The target is the chemotaxis protein CheX from Oryzomicrobium sp.

Target sequence, possibly a single domain: MPHPDLAPDDLGVFSQALVDYFHTATGQAARVRAAYPLATGAERLWNDFNGLITLSGGWRGTVCFCAPRAMLAQVLHLAGVPDHGDERHSDIVGEIACLLSGRARRHFGESLDVSVPAAYHRWAGAPAALLRGDARRSLAVPLEWNGHRADLVIQLERGGATA

Starting nanobody binder: EVQLVESGGGLVQPGGSLRLSCTASGMTAGIDSMGWYRQAPGNQRELAATINRDGSTNYADSVKGRFTISRDKNTVYLQMNSLKPEDTAVYYCHLVKTFLVLGPNEYWGQGTQVTVSS

Folding the sequences together gives this model.
């Protein structure tokens, strides 16, 4: 779980947002599994639907929630939402990206710039560049809910420290 | 998020017509309503027209019979006929969408200037 720049509290902001989302939407809390470093590109966790934010300012990089279609369909079913296909699935990961954006701004402060949250279907395809980063600064946080697995992919470094 | 891009504004003579369009992109499933608000200098932003998910429409009294709102998927149009100097304003696209957990959210475009003058 160690990350060169992120404290456990920083990581917990994003994972707790997901736990809260699933509990509120479905009445069933998600379980977060131990974070692990991604030794190779984070794009391998790209899934059927992906919700992405990009940060700049005090922190730089991306946070992405990557989820399979079957999981998102079950969320809609338990929430009582009529199935209108992939646009509704895309909206779930987009809403999660909005939640992650709000939590990031609150936790890291108002000098943080966060992109407009985006939702990507696998074949509508974000460029692989959106998930490229230093492998040592890339973490995956598995999330399990109702027999499904999704991944939170965190690729962040401190801004200002760099070149 | 949802991004709104307006077009179609400009300068027109009294009695003329303009057609505004606004295209929503991003997370656009489940849009509850789209519409147009306008703001003249020194005034508060006011409703011009809205169209709901079920196709029903609402118009400000000042534009009824002259403006027609319509929607094709993620694009809303405002046909503005018989324009008057009083219609001069920045016209803002507006969109309301209800999320599963975050509830209702609204989005605004950057605005497009409509100027009616001789």
């Amino acid at each position: 779980m160690p990350h060169p720049d992120l404290a456990p509290d920083d990581l917990g902001v994003f994972s707790q947002a997901l736990v809260d989302y699933f509990h509120t939407a479905t009445g069933q809390a998600a379980r977060v599994r131990a974070a692990y470093p991604l030794a190779t590109g984070a794009e391998r966790l790209w899934n059927d639907f992906n919700g992405l934010i990009t940060l700049s300012g005090g922190w730089r990089g991306t946070v992405c929630f990557c989820a399979p279609r079957a999981m998102l369909a079950q969320v809609l079913h338990l929430a009582g939402v009529p199935d209108h296909g992939d646009e509704r699935h895309s909206d779930i990961v987009g809403e999660i990206a909005c939640l992650l954006s709000g939590r990031a701004r609150r936790h890291f402060g108002e000098s943080l710039d966060v992109s407009v949250p985006a939702a990507y279907h696998r074949w509508a395809g974000a460029p692989a560049a959106l998930l490229r980063g230093d492998a040592r600064r890339s973490l995956a946080v598995p999330l399990e809910w109702n027999g499904h697995r999704a991944d939170l992919v965190i690729q962040l470094e401190r801004g200002g420290a760099t070149a | 998020e949802v991004q709104l891009v307006e077009s179609g504004g400009g300068l027109v003579q009294p009695g003329g017509s303009l057609r505004l369009s606004c295209t929503a992109s991003g997370m656009t499933a489940g849009i509850d309503s789209m519409g147009w608000y306008r703001q003249a200098p020194g005034n508060q932003r006011e409703l011009a027209a809205t169209i709901n998910r079920d196709g029903s429409t609402n118009y400000a009294d000042s534009v009824k019979g002259r403006f027609t709102i319509s929607r094709d998927k993620n694009t809303v149009y405002l046909q503005m006929n018989s324009l008057k100097p009083e219609d001069t304003a920045v016209y803002y696209c507006h969109l309301v969408k209800t999320f599963l957990v975050l509830g209702p959210n609204e989005y605004w475009g950057q605005g497009t200037q409509v100027t009616v003058s001789s």

All structures and outcomes here are computed predictions, and none has been measured experimentally.

## Trial 1

Owing to A29V+L100I+V101L, the predicted complex weakens sharply. In the starting binder, A29 in CDR1 touches target E87. In CDR3, L100 rests on target A25 and A79, while V101 fits against target Y21, T24 and A25. The replacements are all hydrophobic, so shape may matter, but the variant cannot be placed reliably and its contacts are unknown.

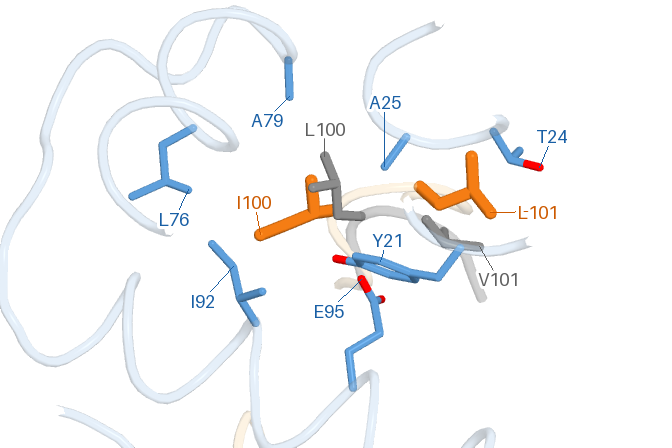
L100I+V101L near target Y21, A25 and A79, with old side chains gray, new ones orange and target residues blue. Each close-up shows one of several predicted models, with close polar atoms joined by dashes; the text follows the consensus of the predictions, so the two can differ.

## Trial 2

For A29D+K97R+L102Q, the predicted call is much worse. Binder K97 originally forms a salt bridge with target D91, and binder L102 lies against target E95. Arginine keeps the positive charge, but aspartate at 29 could repel target E87. Without a dependable new structure, this remains an inference.

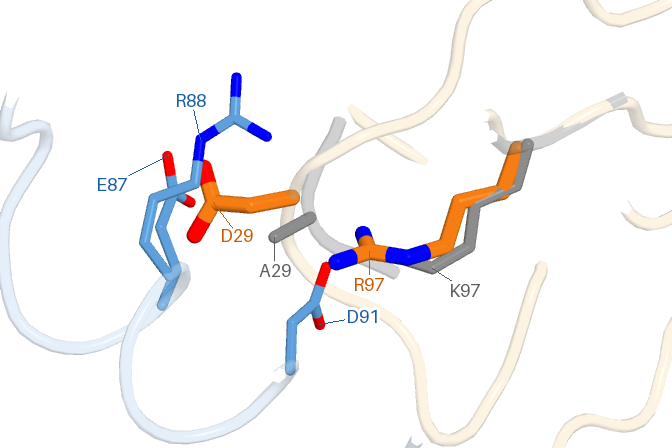
A29D+K97R overlaid on the earlier pose, near target E87, R88 and D91.

## Trial 3

What V101I+L102P does, basically, is greatly reduce predicted binding. The binder's backbone at 100, 101 and 102 originally hydrogen-bonds to target E95. The new arrangement is uncertain, but proline has no backbone NH to donate and may disrupt that anchor.

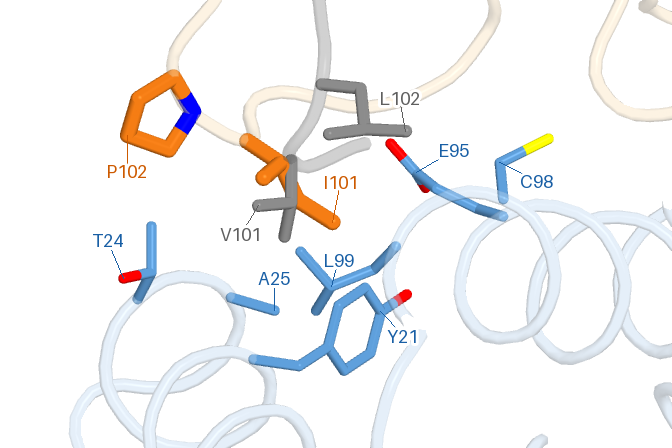
V101I+L102P near target Y21, E95 and L99.

## Trial 4

Here K97Y+V101T+L102W is examined. Predicted binding is greatly diminished, with no clear docking position. Tyrosine cannot keep the salt bridge to target D91, threonine brings a hydroxyl to the patch around target Y21, and tryptophan may crowd target E95. Any of these could contribute.

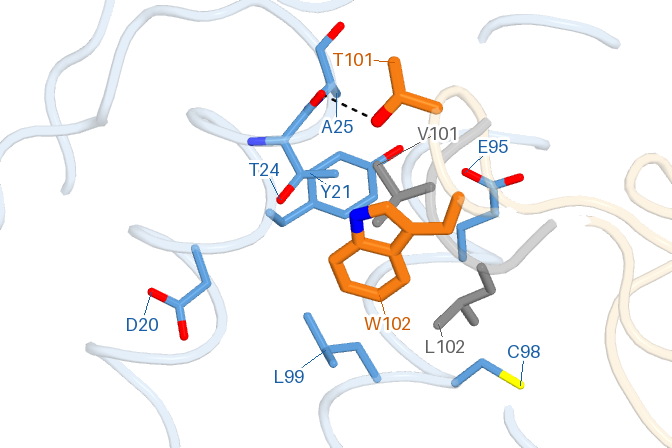
V101T+L102W near target Y21, T24 and E95.

## Trial 5

With A29K+L100N, the modelled complex weakens. Lysine could in principle pair with target E87, but polar asparagine seems a poor substitute for leucine against target A25 and A79. The variant's placement is too uncertain to confirm either idea.

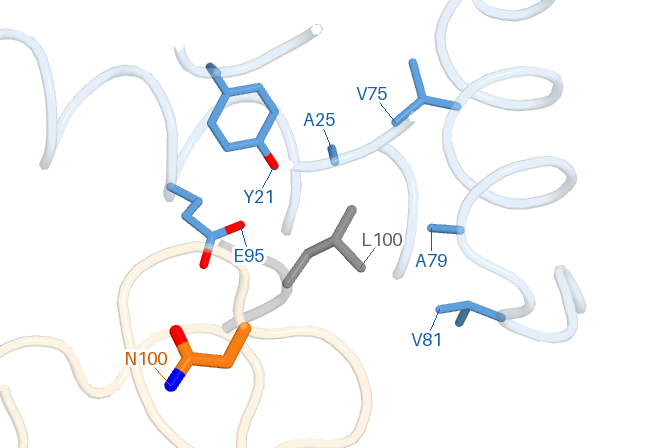
L100N near target A25, A79 and V81.

## Trial 6

For A29F+V101I+L102P, the prediction is much worse, with no trustworthy contacts. The pair from trial 3 returns, along with its possible disruption at target E95. Swapping the alanine beside target E87 for an aromatic ring does not rescue it.

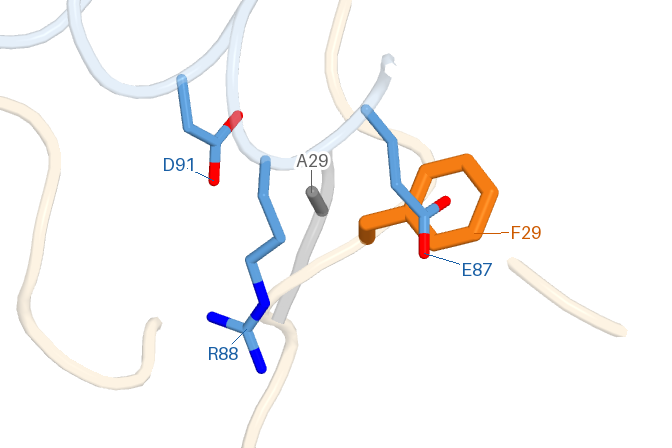
A29F overlaid on the earlier pose, near target E87, R88 and D91.

## Trial 7

What A29S+G30S+L100I does is reduce predicted binding. Binder G30 only grazes target R88 and D91, but glycine permits backbone shapes that serine disfavors, so CDR1 may shift. No reliable structure emerges, and the serines' effects cannot be separated from the isoleucine's.

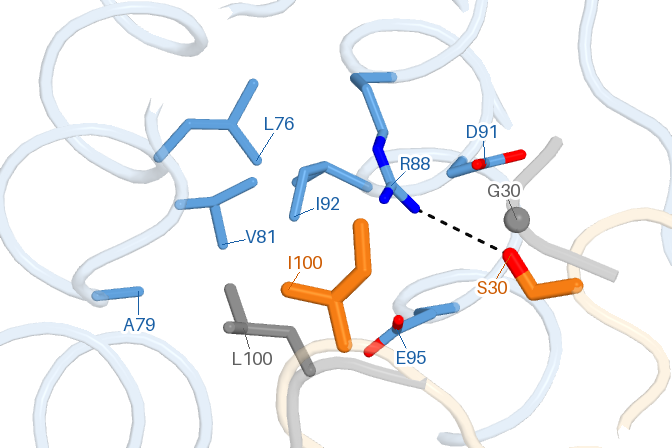
G30S+L100I near target A79, R88 and D91.

## Trial 8

Here A29L+K97Y+L100E is examined. Computed binding falls steeply, leaving the binder's position unresolved. The charge that paired with target D91 is gone, and glutamate replaces a leucine that sat against the target's nonpolar A25 and A79, close to its acidic E95. Both changes are plausible costs.

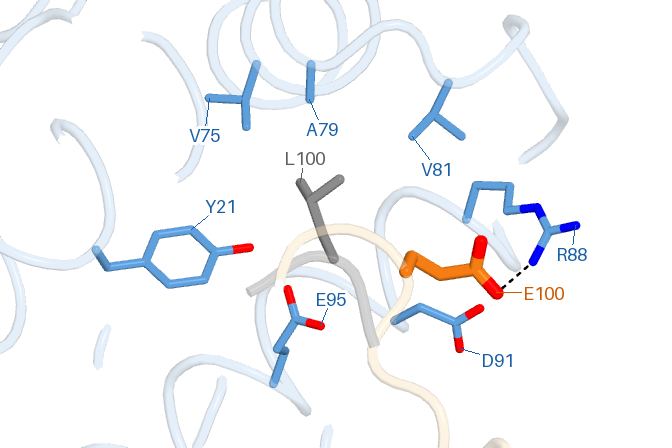
L100E near target A79, V81 and E95.

## Trial 9

Owing to D32E+K97Q, the predicted complex strengthens, and this becomes the best design so far. Binder D32 had no steady contact, whereas E32, one methylene longer, forms a salt bridge with target R88. Binder Q97 gives up the bridge to target D91, which therefore appears dispensable in this setting.

Elsewhere, binder G30 gains a backbone hydrogen bond to target D91, binder R53 in CDR2 pairs with target E87, and binder M27 reaches target P117. Binder E1 loses touch with target V116. The gains seem to outweigh the losses, though neither replacement can be credited alone.

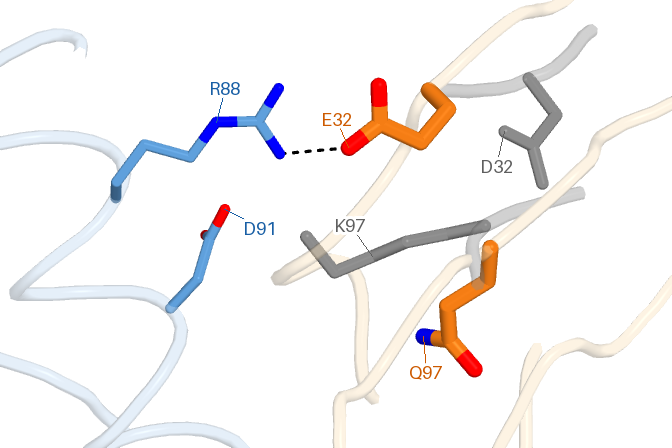
D32E+K97Q near target R88 and D91.

## Trial 10

For M27F+L100M, the predicted call is worse than the trial 9 design. Binder F27 keeps methionine's contacts with target G94, C98 and P117 and adds target V116. Binder M100 retains its backbone bond to target E95 but trades target A25 and A79 for I92. Leaving those alanines may cost more than the ring contributes.

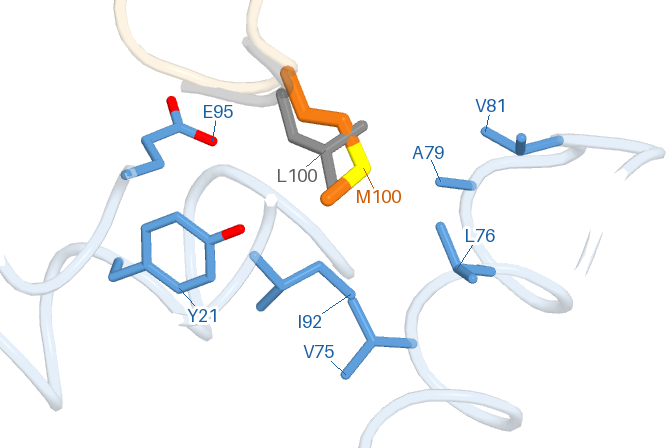
L100M near target A79, I92 and E95.

## Trial 11

What G30A+V101P+L102E does is cut predicted binding severely, leaving no credible bound arrangement. Alanine may disturb the backbone bond to target D91. Proline removes an NH from the stretch that holds target E95, and glutamate puts a negative charge where leucine lay against target E95, C98 and L99.

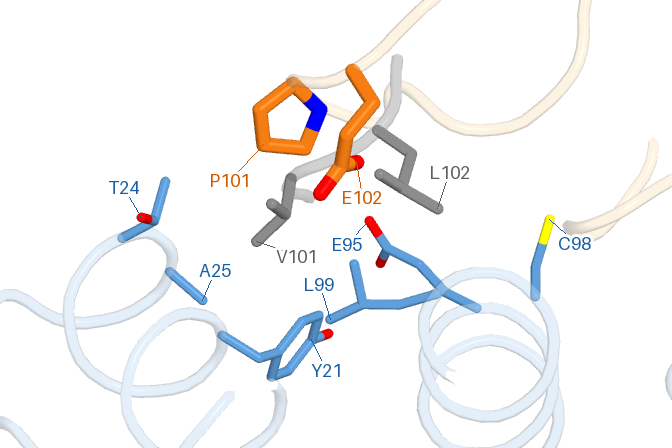
V101P+L102E overlaid on the earlier pose, near target Y21, E95 and L99.

## Trial 12

Here T98I+L100I+P104R is examined. Predicted binding is enhanced, and all three join D32E+K97Q in the best design so far. Binder I100 keeps the contacts with target A25 and A79 and the backbone bond to target E95, while also reaching target V81. Its branching may fill this nonpolar patch better.

Binder positions 98 and 104 make no steady target contact before or after, so contacts do not explain any part they play. L100I also appears in the losing trials 1 and 7, which shows why a combination's outcome should not be assigned to each member.

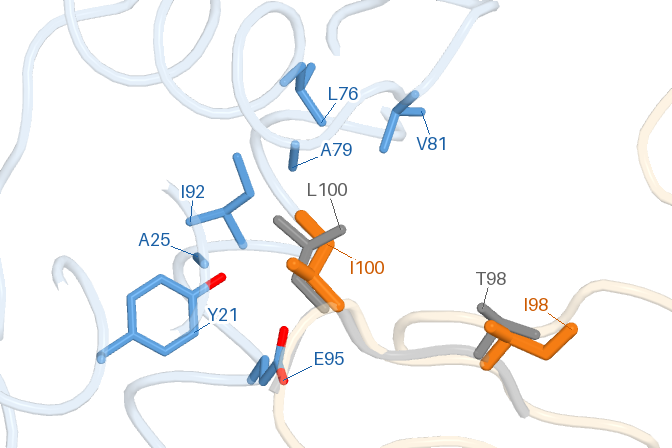
T98I+L100I with target A25, A79 and V81.

## Trial 13

With M27H+I100R, the modelled complex weakens greatly relative to the trial 12 design. Binder H27 still touches target C98 and P117 but loses target G94. Binder R100 keeps target V81 and the backbone bond to target E95, yet loses both target alanines. Those retained contacts apparently cannot make up for poorer hydrophobic packing.

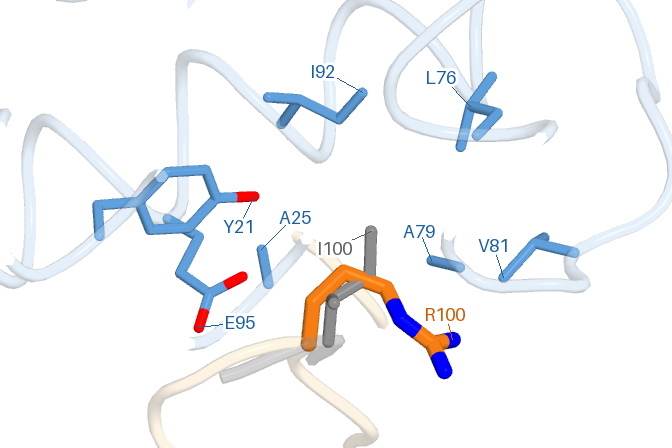
I100R near target A25, A79 and V81.

## Trial 14

For R53I+F99H, the prediction is much worse, and the new contacts are uncertain. In the best design so far, binder R53 now forms a salt bridge with target D91 and lies against target R88 despite their like charges. Isoleucine would remove both the repulsion and the bridge. Histidine is smaller and more polar than binder F99 and may cover target E95 and C98 less well.

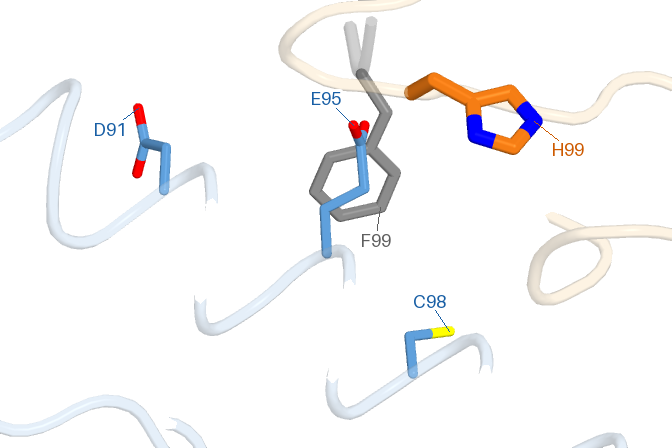
F99H near target D91, E95 and C98.

## Trial 15

What G30P+R53K does, basically, is lower predicted binding steeply, with no well-defined placement. Proline restricts the backbone that hydrogen-bonds to target D91. Lysine preserves the charge at binder 53, but may lack arginine's reach toward that same aspartate.

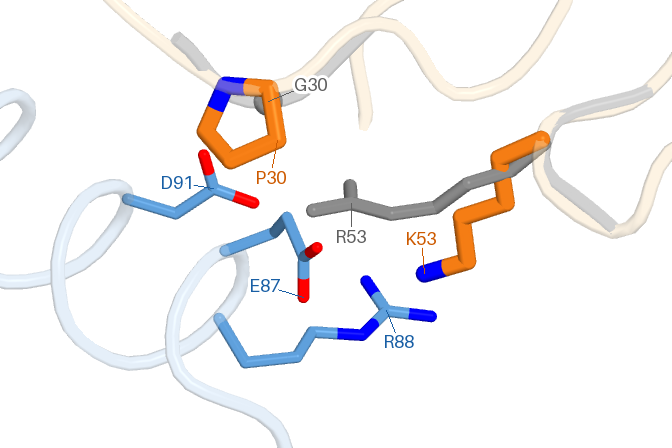
G30P+R53K overlaid on the earlier pose, near target E87, R88 and D91.

## Trial 16

Here A29V+R53S+F99Y is examined. Predicted binding is greatly diminished. Serine cannot keep the salt bridge to target D91, valine adds bulk where binder A29 now touches that residue, and tyrosine adds a hydroxyl to the ring against target E95 and C98. With no secure structure, the cause stays open.

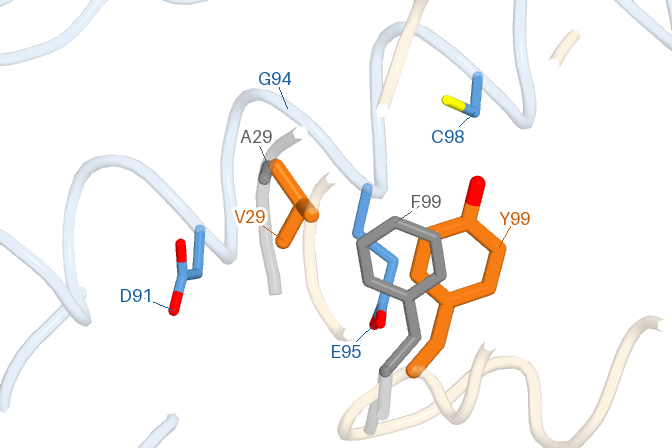
A29V+F99Y near target D91, E95 and C98.

## The resulting design

The overall best is the trial 12 design, carrying D32E+K97Q+T98I+L100I+P104R. It is predicted to bind far better than the start, with moderate confidence in its interface.

Final sequence: EVQLVESGGGLVQPGGSLRLSCTASGMTAGIESMGWYRQAPGNQRELAATINRDGSTNYADSVKGRFTISRDKNTVYLQMNSLKPEDTAVYYCHLVQIFIVLGRNEYWGQGTQVTVSS

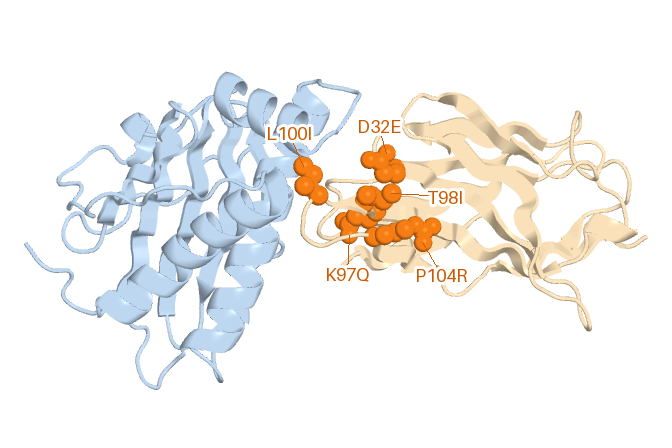
The whole final complex, with the target pale blue, the binder pale orange and side chains that differ from the start as orange spheres.

The predictions favor a CDR3 whose backbone at 100–102 hydrogen-bonds to target E95, surrounded by hydrophobic side chains. Binder I100 suits target A25, A79 and V81, and the compact V101 suits target Y21, T24 and A25. Binder F99 and L102 both lie against target E95, while binder M27 covers target G94, C98 and P117.

At the charged patch, they favor glutamate at binder 32 for target R88, tested only together with neutral Q97. Target D91 is met by the binder's small A29, flexible G30 and positive R53.

They disfavor combinations that put proline at binder 30, 101 or 102, place polar or charged residues at 100 or 102, enlarge 29, or replace F99, V101 or R53. Because every trial changes several residues, these preferences are inferred from combinations.